The target was a four helix bundle protein from Bacteroidota, possibly a single domain of a larger chain. Its binding site was a helical surface formed by stretches near both ends of the sequence, where many charged side chains lay among a few nonpolar ones.

Target sequence: MEKIEFIKQFKNRTKKLSVDIILMYNTLKKTEATKVIGYQIIKSATSTAANYRASCISRSKKEFYSKISITVEEADETVFWLEILRDSELASRKIIDPLLKEAEEIVKVVSKARKNTSFD

The binder was a nanobody with this starting sequence: QLQLVESGGGLVQPGGSLRLSCAASGFEFSFYWMAWVRQPHGKGLEYIAQISPYTGATYYSDSVKGRFTISRDNAKNTLYLQMNSLKPEDTAMYYCAKSDSAIPGVVEYKGQGTQVTVSS

In silico complex, binder last:
């Protein structure tokens, strides 16, 4: 697989997860619980996408490692909030379960990218 | 150019089985959620099943769960649908679909379809 094509598609994939989470949130009954969770998950999902993009224009291996590390953390937090929605039954499992899988797959990809970054 | 070409449809009696195939080209198959959707004559599109790009996790509509199996072969750029215990209500045009969304039923692009008819 071409490295440049992968990066282009993965930028789109992280952005699409963010949009899909916003769309899912718009379908939820608005309570104090869903508002708190919605704020957190939208923040972490959009931060995942933004930091991945930033890592792709980093000027050094250290900068890349720093940005991709934030990406891993924010992606994992997105997984956590999706699990909270699933386990609290605040959202339909038909929608949540595939979104959760997508977030988990993103964590795996960015975790591998961080692991493969070598330091002097 | 992006192409999705479905095959394997036909006439089958109730209780029978069919295996649909979808040959994909013109995009990086392994990056996308892939899905099957169907359209019974005179009705709208119905989500059937989807499969994740990285781990191959599968999700199904309630109408086919336990009877149908979605699978993918990323090396061959091919999506499959094994349909068992077919019922007359499974009669529809079946479409292979590509999406960068994990939300069930969201379709970015679909093929021309293959007809499945379940009748005595």

Residues were numbered sequentially along each chain, without an antibody numbering scheme. All structures and effects on binding were computed from a prediction model's assessment of the interface, and none was measured.

In the starting model, binder F31 and Y32 lay against target Q9, while binder W33 and Y59 covered target P98 and K101. Binder S52, Y54 and T55 converged on target E105, and the binder loop from D100 to P104 spanned the site from target N12 and D20 to P98 and L99. Each mutant was built on and compared with the best design so far, termed the reference. Mutations always refer to the binder.

P53V was predicted to underperform the starting reference by a wide margin. The proline had only grazed target R13, E102 and E105, yet the mutant could not be docked reliably. Such slight contacts did not explain the loss, although proline may have held the loop in a shape that suited its neighbours.

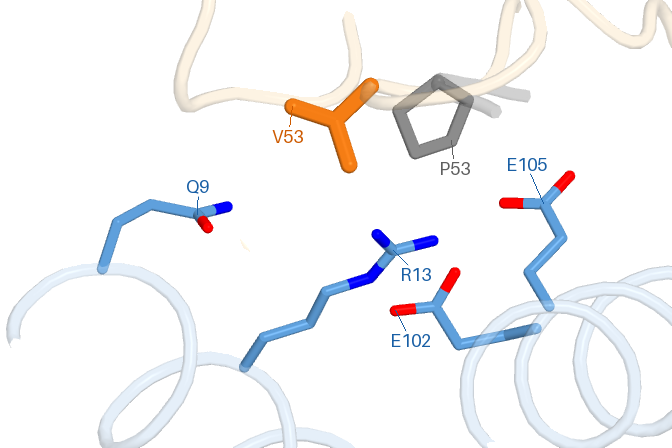
P53V near target Q9, R13, E102 and E105, with the old side chain gray, the new one orange and target residues blue. In every panel, a dashed line is a polar contact in that particular model; the discussion ignores those that don't recur across predictions.

Y54I was modelled as a much looser binder than the reference. The tyrosine had rested against target E105, K108 and V109, with its backbone hydrogen-bonded to E105. The mutant had no dependable placement, suggesting that a smaller, branched side chain could not replace the ring in this version of the loop.

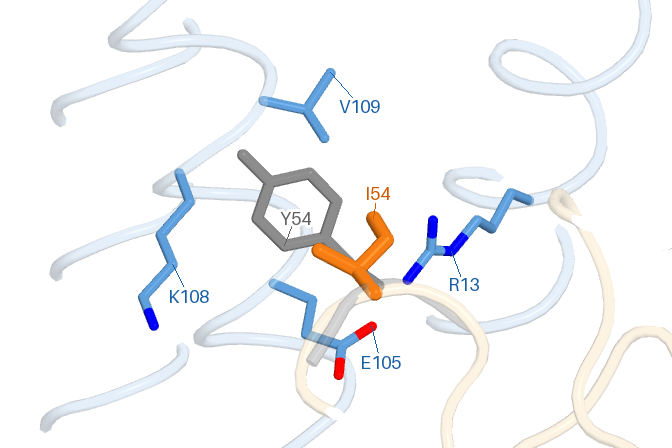
Y54I overlaid on the reference pose, with target R13, E105, K108 and V109.

Scoring T55R suggested far poorer binding. The threonine had hydrogen-bonded to target E105 through both backbone and side chain and had touched target K108. Arginine can pair with glutamate, but no convincing complex emerged, perhaps because it was too long for this close geometry and brought positive charge near the lysine.

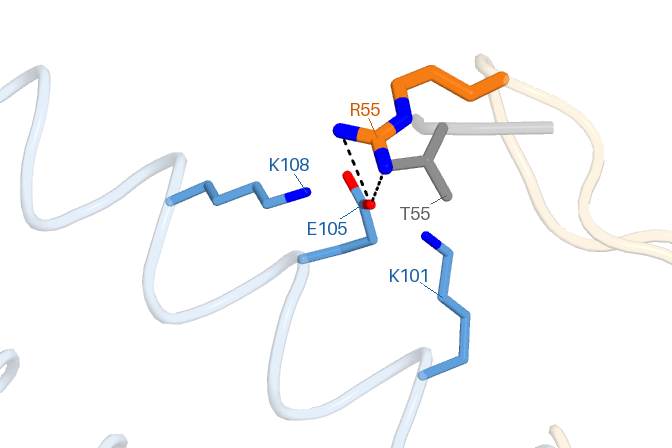
T55R beside target K101, E105 and K108.

Between I103K and the reference, the computed advantage lay heavily with the reference. The isoleucine had sat against target D20 and L99, and the mutant's position was uncertain. Any attraction between lysine and the aspartate apparently failed to make up for losing a branched hydrocarbon.

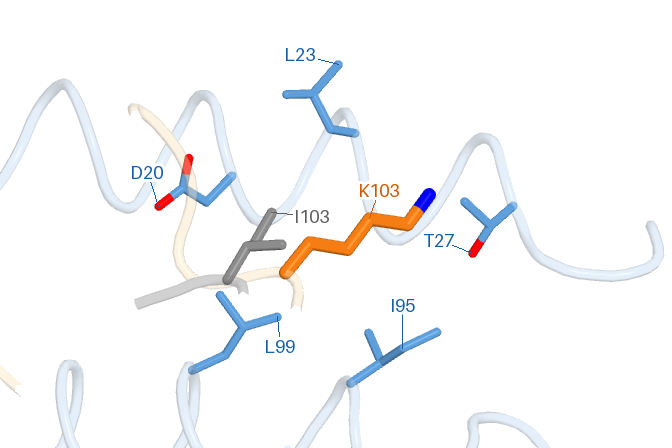
I103K among target D20, L23, I95 and L99.

The double mutant S52I/G56K ranked far below the reference in predicted binding. Binder S52 had hydrogen-bonded to target E105, which binder G56 only brushed, and the mutant found no settled orientation. Loss of the hydroxyl or crowding of the turn could have been responsible, but the mutations were not tested separately.

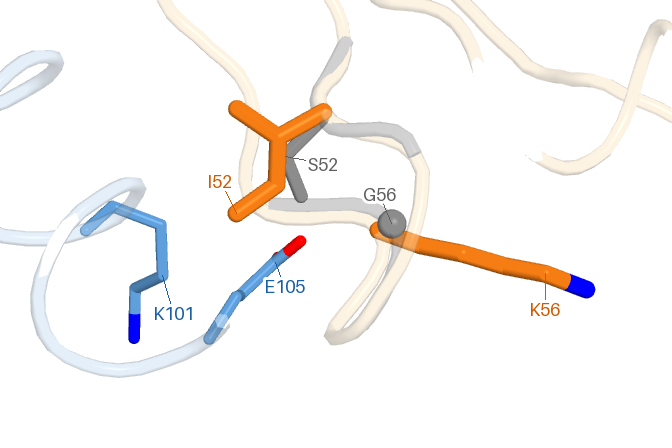
S52I and G56K overlaid on the reference pose, with target K101 and E105.

T55S was predicted to bind more tightly and became the reference. Serine kept the backbone and side-chain hydrogen bonds to target E105 while giving up threonine's packing against target E105 and K108. Binder I103 also lost contact with target L99. The contacts alone did not explain the gain, but removing a methyl group may have let the loop settle more easily around the glutamate.

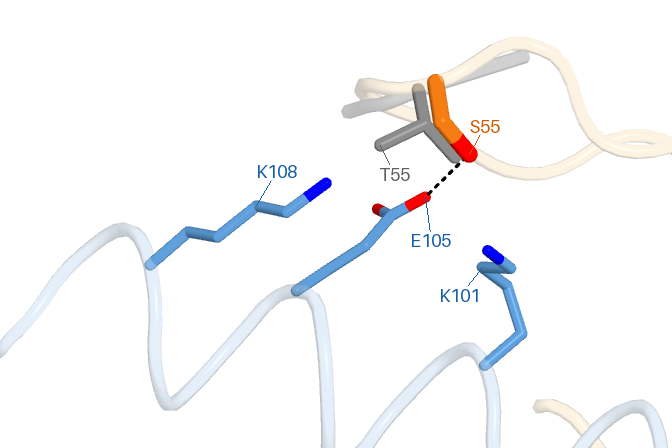
T55S beside target K101, E105 and K108.

Scoring P53V on the new S55 background pointed to much poorer predicted binding. The proline had made only glancing contact with target R13 and E105, and the valine mutant again lacked a trustworthy pose. Serine at position 55 was evidently not enough to accommodate it.

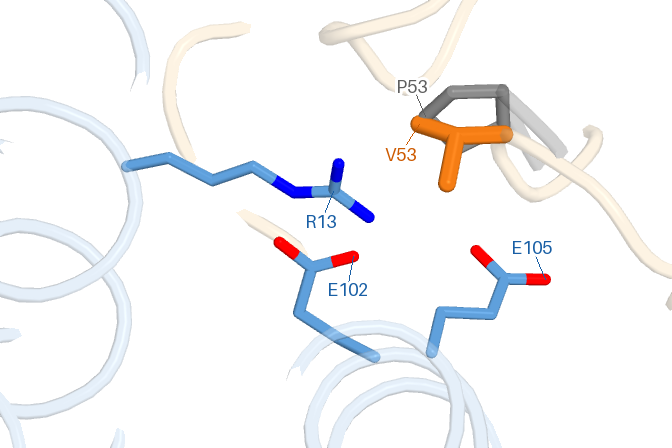
P53V near target R13, E102 and E105.

For D100R, the modelled comparison strongly favored the reference. The aspartate had hydrogen-bonded to target N12 and lain along target K16, whereas the mutant could not be placed with confidence. A longer, positive side chain plausibly disrupted that bond and repelled the lysine.

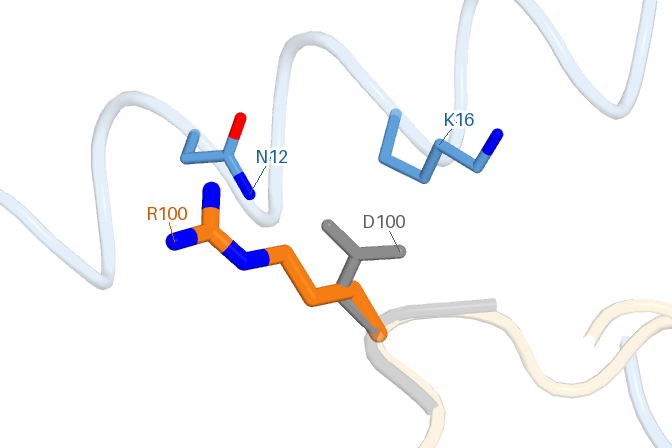
D100R overlaid on the reference pose, with target N12 and K16.

P104L was computed to fall far short of the reference. The binder proline had rested on target P98, and no reliable interface was found with leucine. Since both residues are nonpolar, the compact shape or backbone constraint of proline probably mattered more than hydrophobicity.

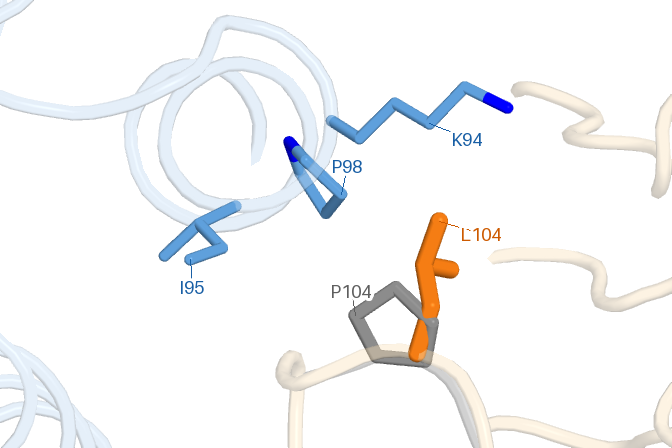
P104L facing target K94, I95 and P98.

W33Y was expected to bind far more loosely than the reference. The tryptophan had spread across target P98, K101 and E102 and hydrogen-bonded to E102. The mutant's binding mode was unresolved, suggesting that tyrosine, though aromatic and able to donate a hydrogen bond, lacked the breadth and geometry of the indole.

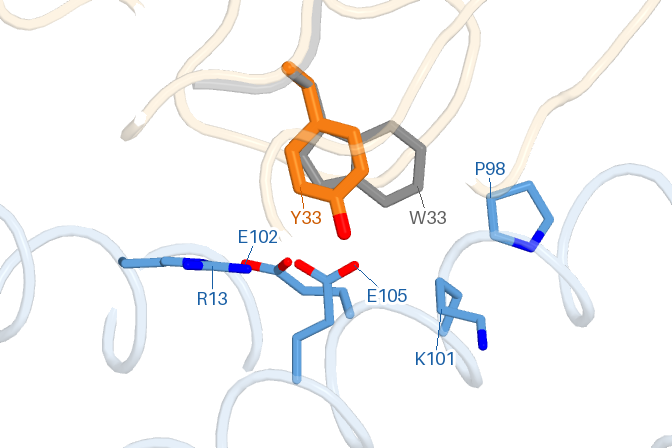
W33Y overlaid on the reference pose, with target P98, K101 and E102.

Evaluation of S52G/P53A predicted much weaker binding. The pair removed the serine hydroxyl bonded to target E105 and the proline lying lightly against target R13 and E105, leaving no credible pose. Both changes could also have made the loop more flexible, and neither could be blamed alone.

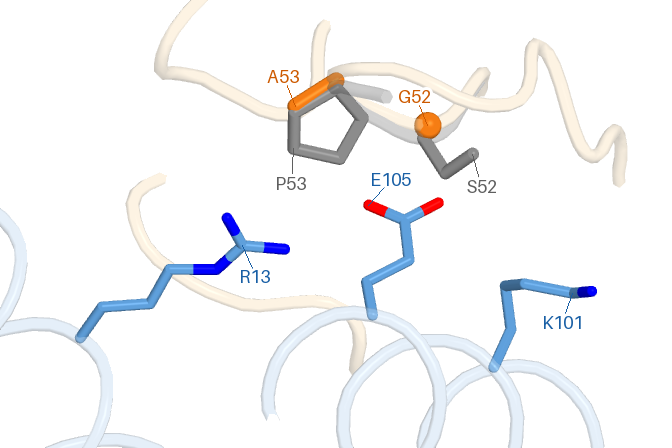
S52G and P53A overlaid on the reference pose, with target R13, K101 and E105.

Set against Y54N, the reference held a large predicted advantage. Asparagine retained the backbone hydrogen bond and packing with target E105 but lost tyrosine's contacts with target R13 and V109. Elsewhere, binder F31 lost a backbone hydrogen bond to target Q9, and binder S101 stopped packing against target K16. A small polar amide may have been a poor match for the hydrocarbon portions of the surrounding side chains.

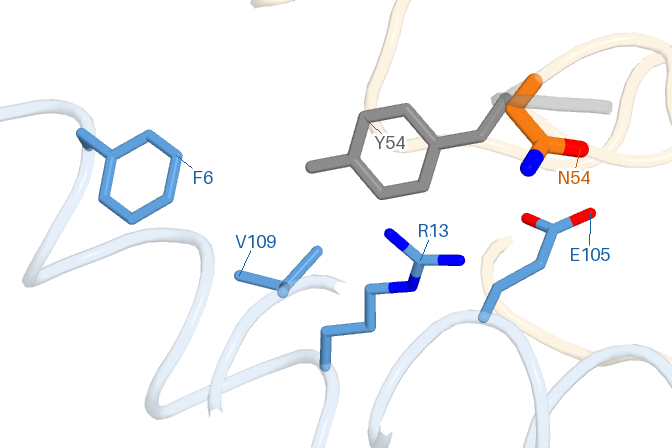
Y54N among target F6, R13, E105 and V109.

Q50F underperformed the reference in the predictions. The glutamine had scarcely reached target P98, and phenylalanine made no consistent contact. Binder A102 gained a backbone hydrogen bond to target D20, but the binder again lost the F31 bond to target Q9 and the S101 packing against target K16. The penalty therefore seemed indirect, possibly reflecting a shift in how the binder sat.

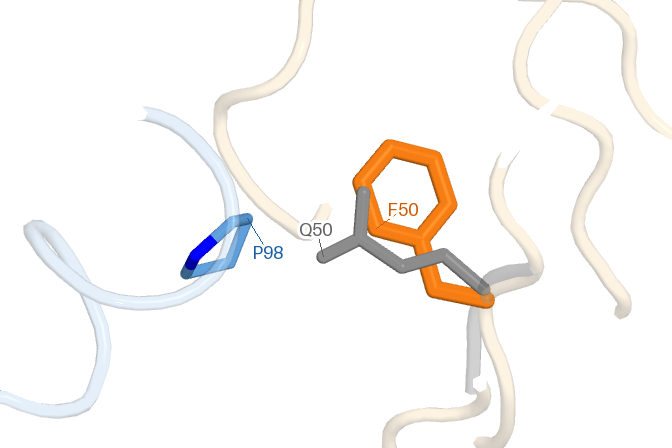
Q50F near target P98.

Y54I, now combined with S55, was modelled as a tighter binder and was carried forward. Isoleucine kept the backbone hydrogen bond and packing with target E105, while binder Y32 replaced F31 as the hydrogen-bond partner of target Q9. Like asparagine, it gave up target R13 and V109, so those losses alone could not account for the Y54N result, and nonpolar character may have mattered more. The same mutation had fared badly beside T55, indicating that its effect depended on its neighbour.

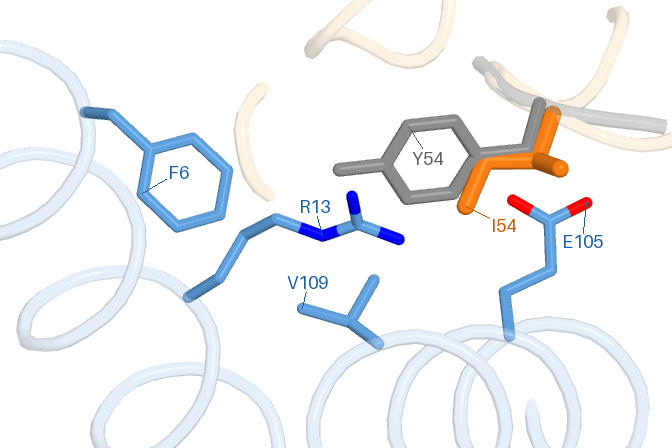
Y54I among target F6, R13, E105 and V109.

Scoring E28T/P53V indicated better predicted binding, and both mutations entered the reference. Binder E28 had hardly touched target Q9, whereas T28 hydrogen-bonded to target E5, perhaps also relieving repulsion between the glutamates. Valine packed against target R13, which proline had only skimmed. Given the earlier results for P53V, either I54 had made the loop more accommodating or E28T may have offset a cost; the individual contributions were not isolated.

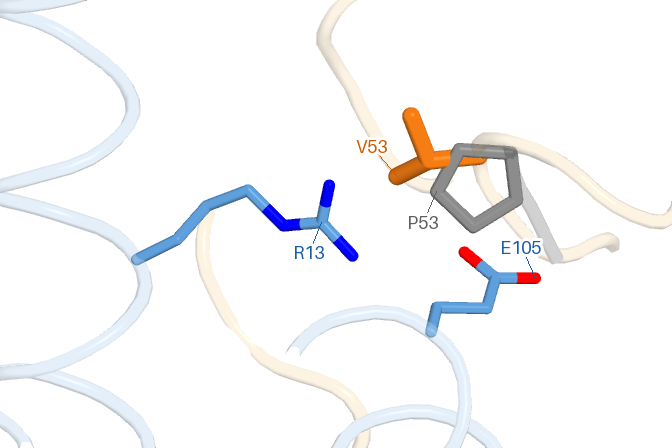
P53V beside target R13 and E105.

When I103T was compared with this reference, the prediction went decisively to the reference. The isoleucine had once more been in contact with target D20 and L99, and the mutant yielded no well-defined complex. Threonine is similarly branched but smaller and polar, so this result, together with I103K, suggested a need for hydrophobic bulk.

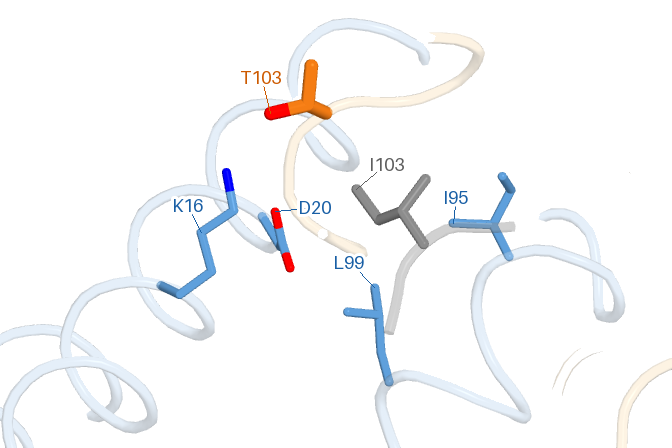
I103T overlaid on the reference pose, with target K16, D20, I95 and L99.

T28S/I54V stood far behind the reference in computed binding. Serine lost the hydrogen bond to target E5, while valine preserved isoleucine's contacts with target E105. Binder A102 gained a backbone bond to target D20, but binder Y32 and W33 lost packing against target Q9 and K101, respectively, and binder D100 lost its bond to target N12. Trimming both side chains appeared to unsettle distant parts of the interface, though neither mutation could be singled out.

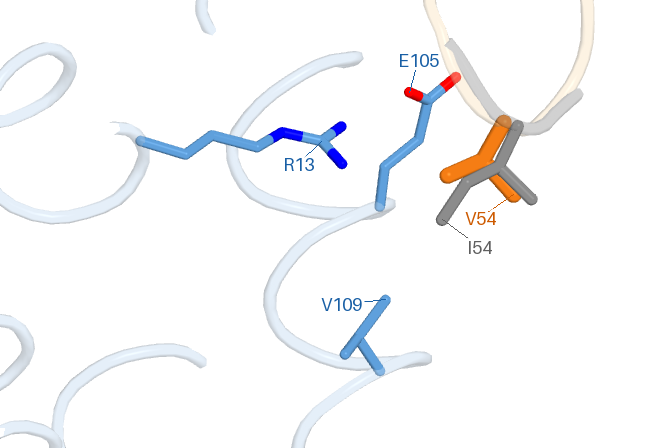
I54V near target R13, E105 and V109.

The best design overall therefore carried E28T, P53V, Y54I and T55S. It ranked far above the start in predicted binding, and its interface was modelled with confidence.

Final sequence: QLQLVESGGGLVQPGGSLRLSCAASGFTFSFYWMAWVRQPHGKGLEYIAQISVISGATYYSDSVKGRFTISRDNAKNTLYLQMNSLKPEDTAMYYCAKSDSAIPGVVEYKGQGTQVTVSS

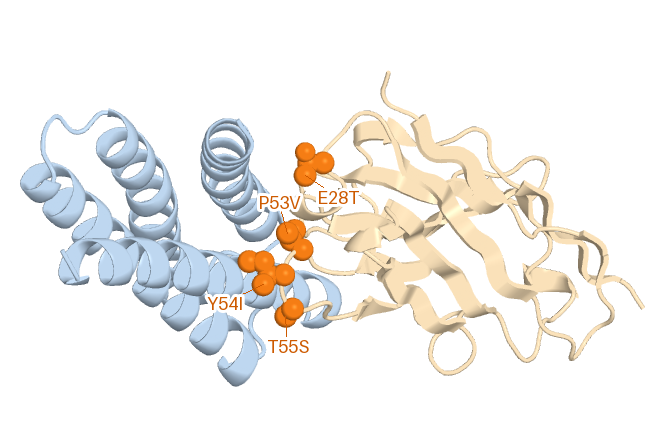
The final complex, with the target pale blue, the binder pale orange and the side chains that differ from the start as orange spheres.

Taken together, the predictions favored a binder that held target E105 with small hydroxyl side chains at positions 52 and 55, supported by backbone hydrogen bonds from positions 54 and 55. Around target P98 and L99 they favored closely fitted nonpolar residues, namely binder W33, I103 and P104, with the tryptophan also bonding to target E102. On the other side of the site, the preferred design placed binder D100 against target N12 and K16, the aromatic binder residues F31 and Y32 against target Q9, and binder T28 within bonding distance of target E5.

The predictions disfavored long, positive side chains at binder positions 55, 100 and 103 despite the site's many acidic residues, as well as small polar replacements at 54 and 103 and phenylalanine at 50. Branched aliphatic residues were favored at 53 and 54 only in context: I54 alongside S55, and V53 alongside I54, S55 and T28. Against this target, the models supported choosing the residues of that loop as a set.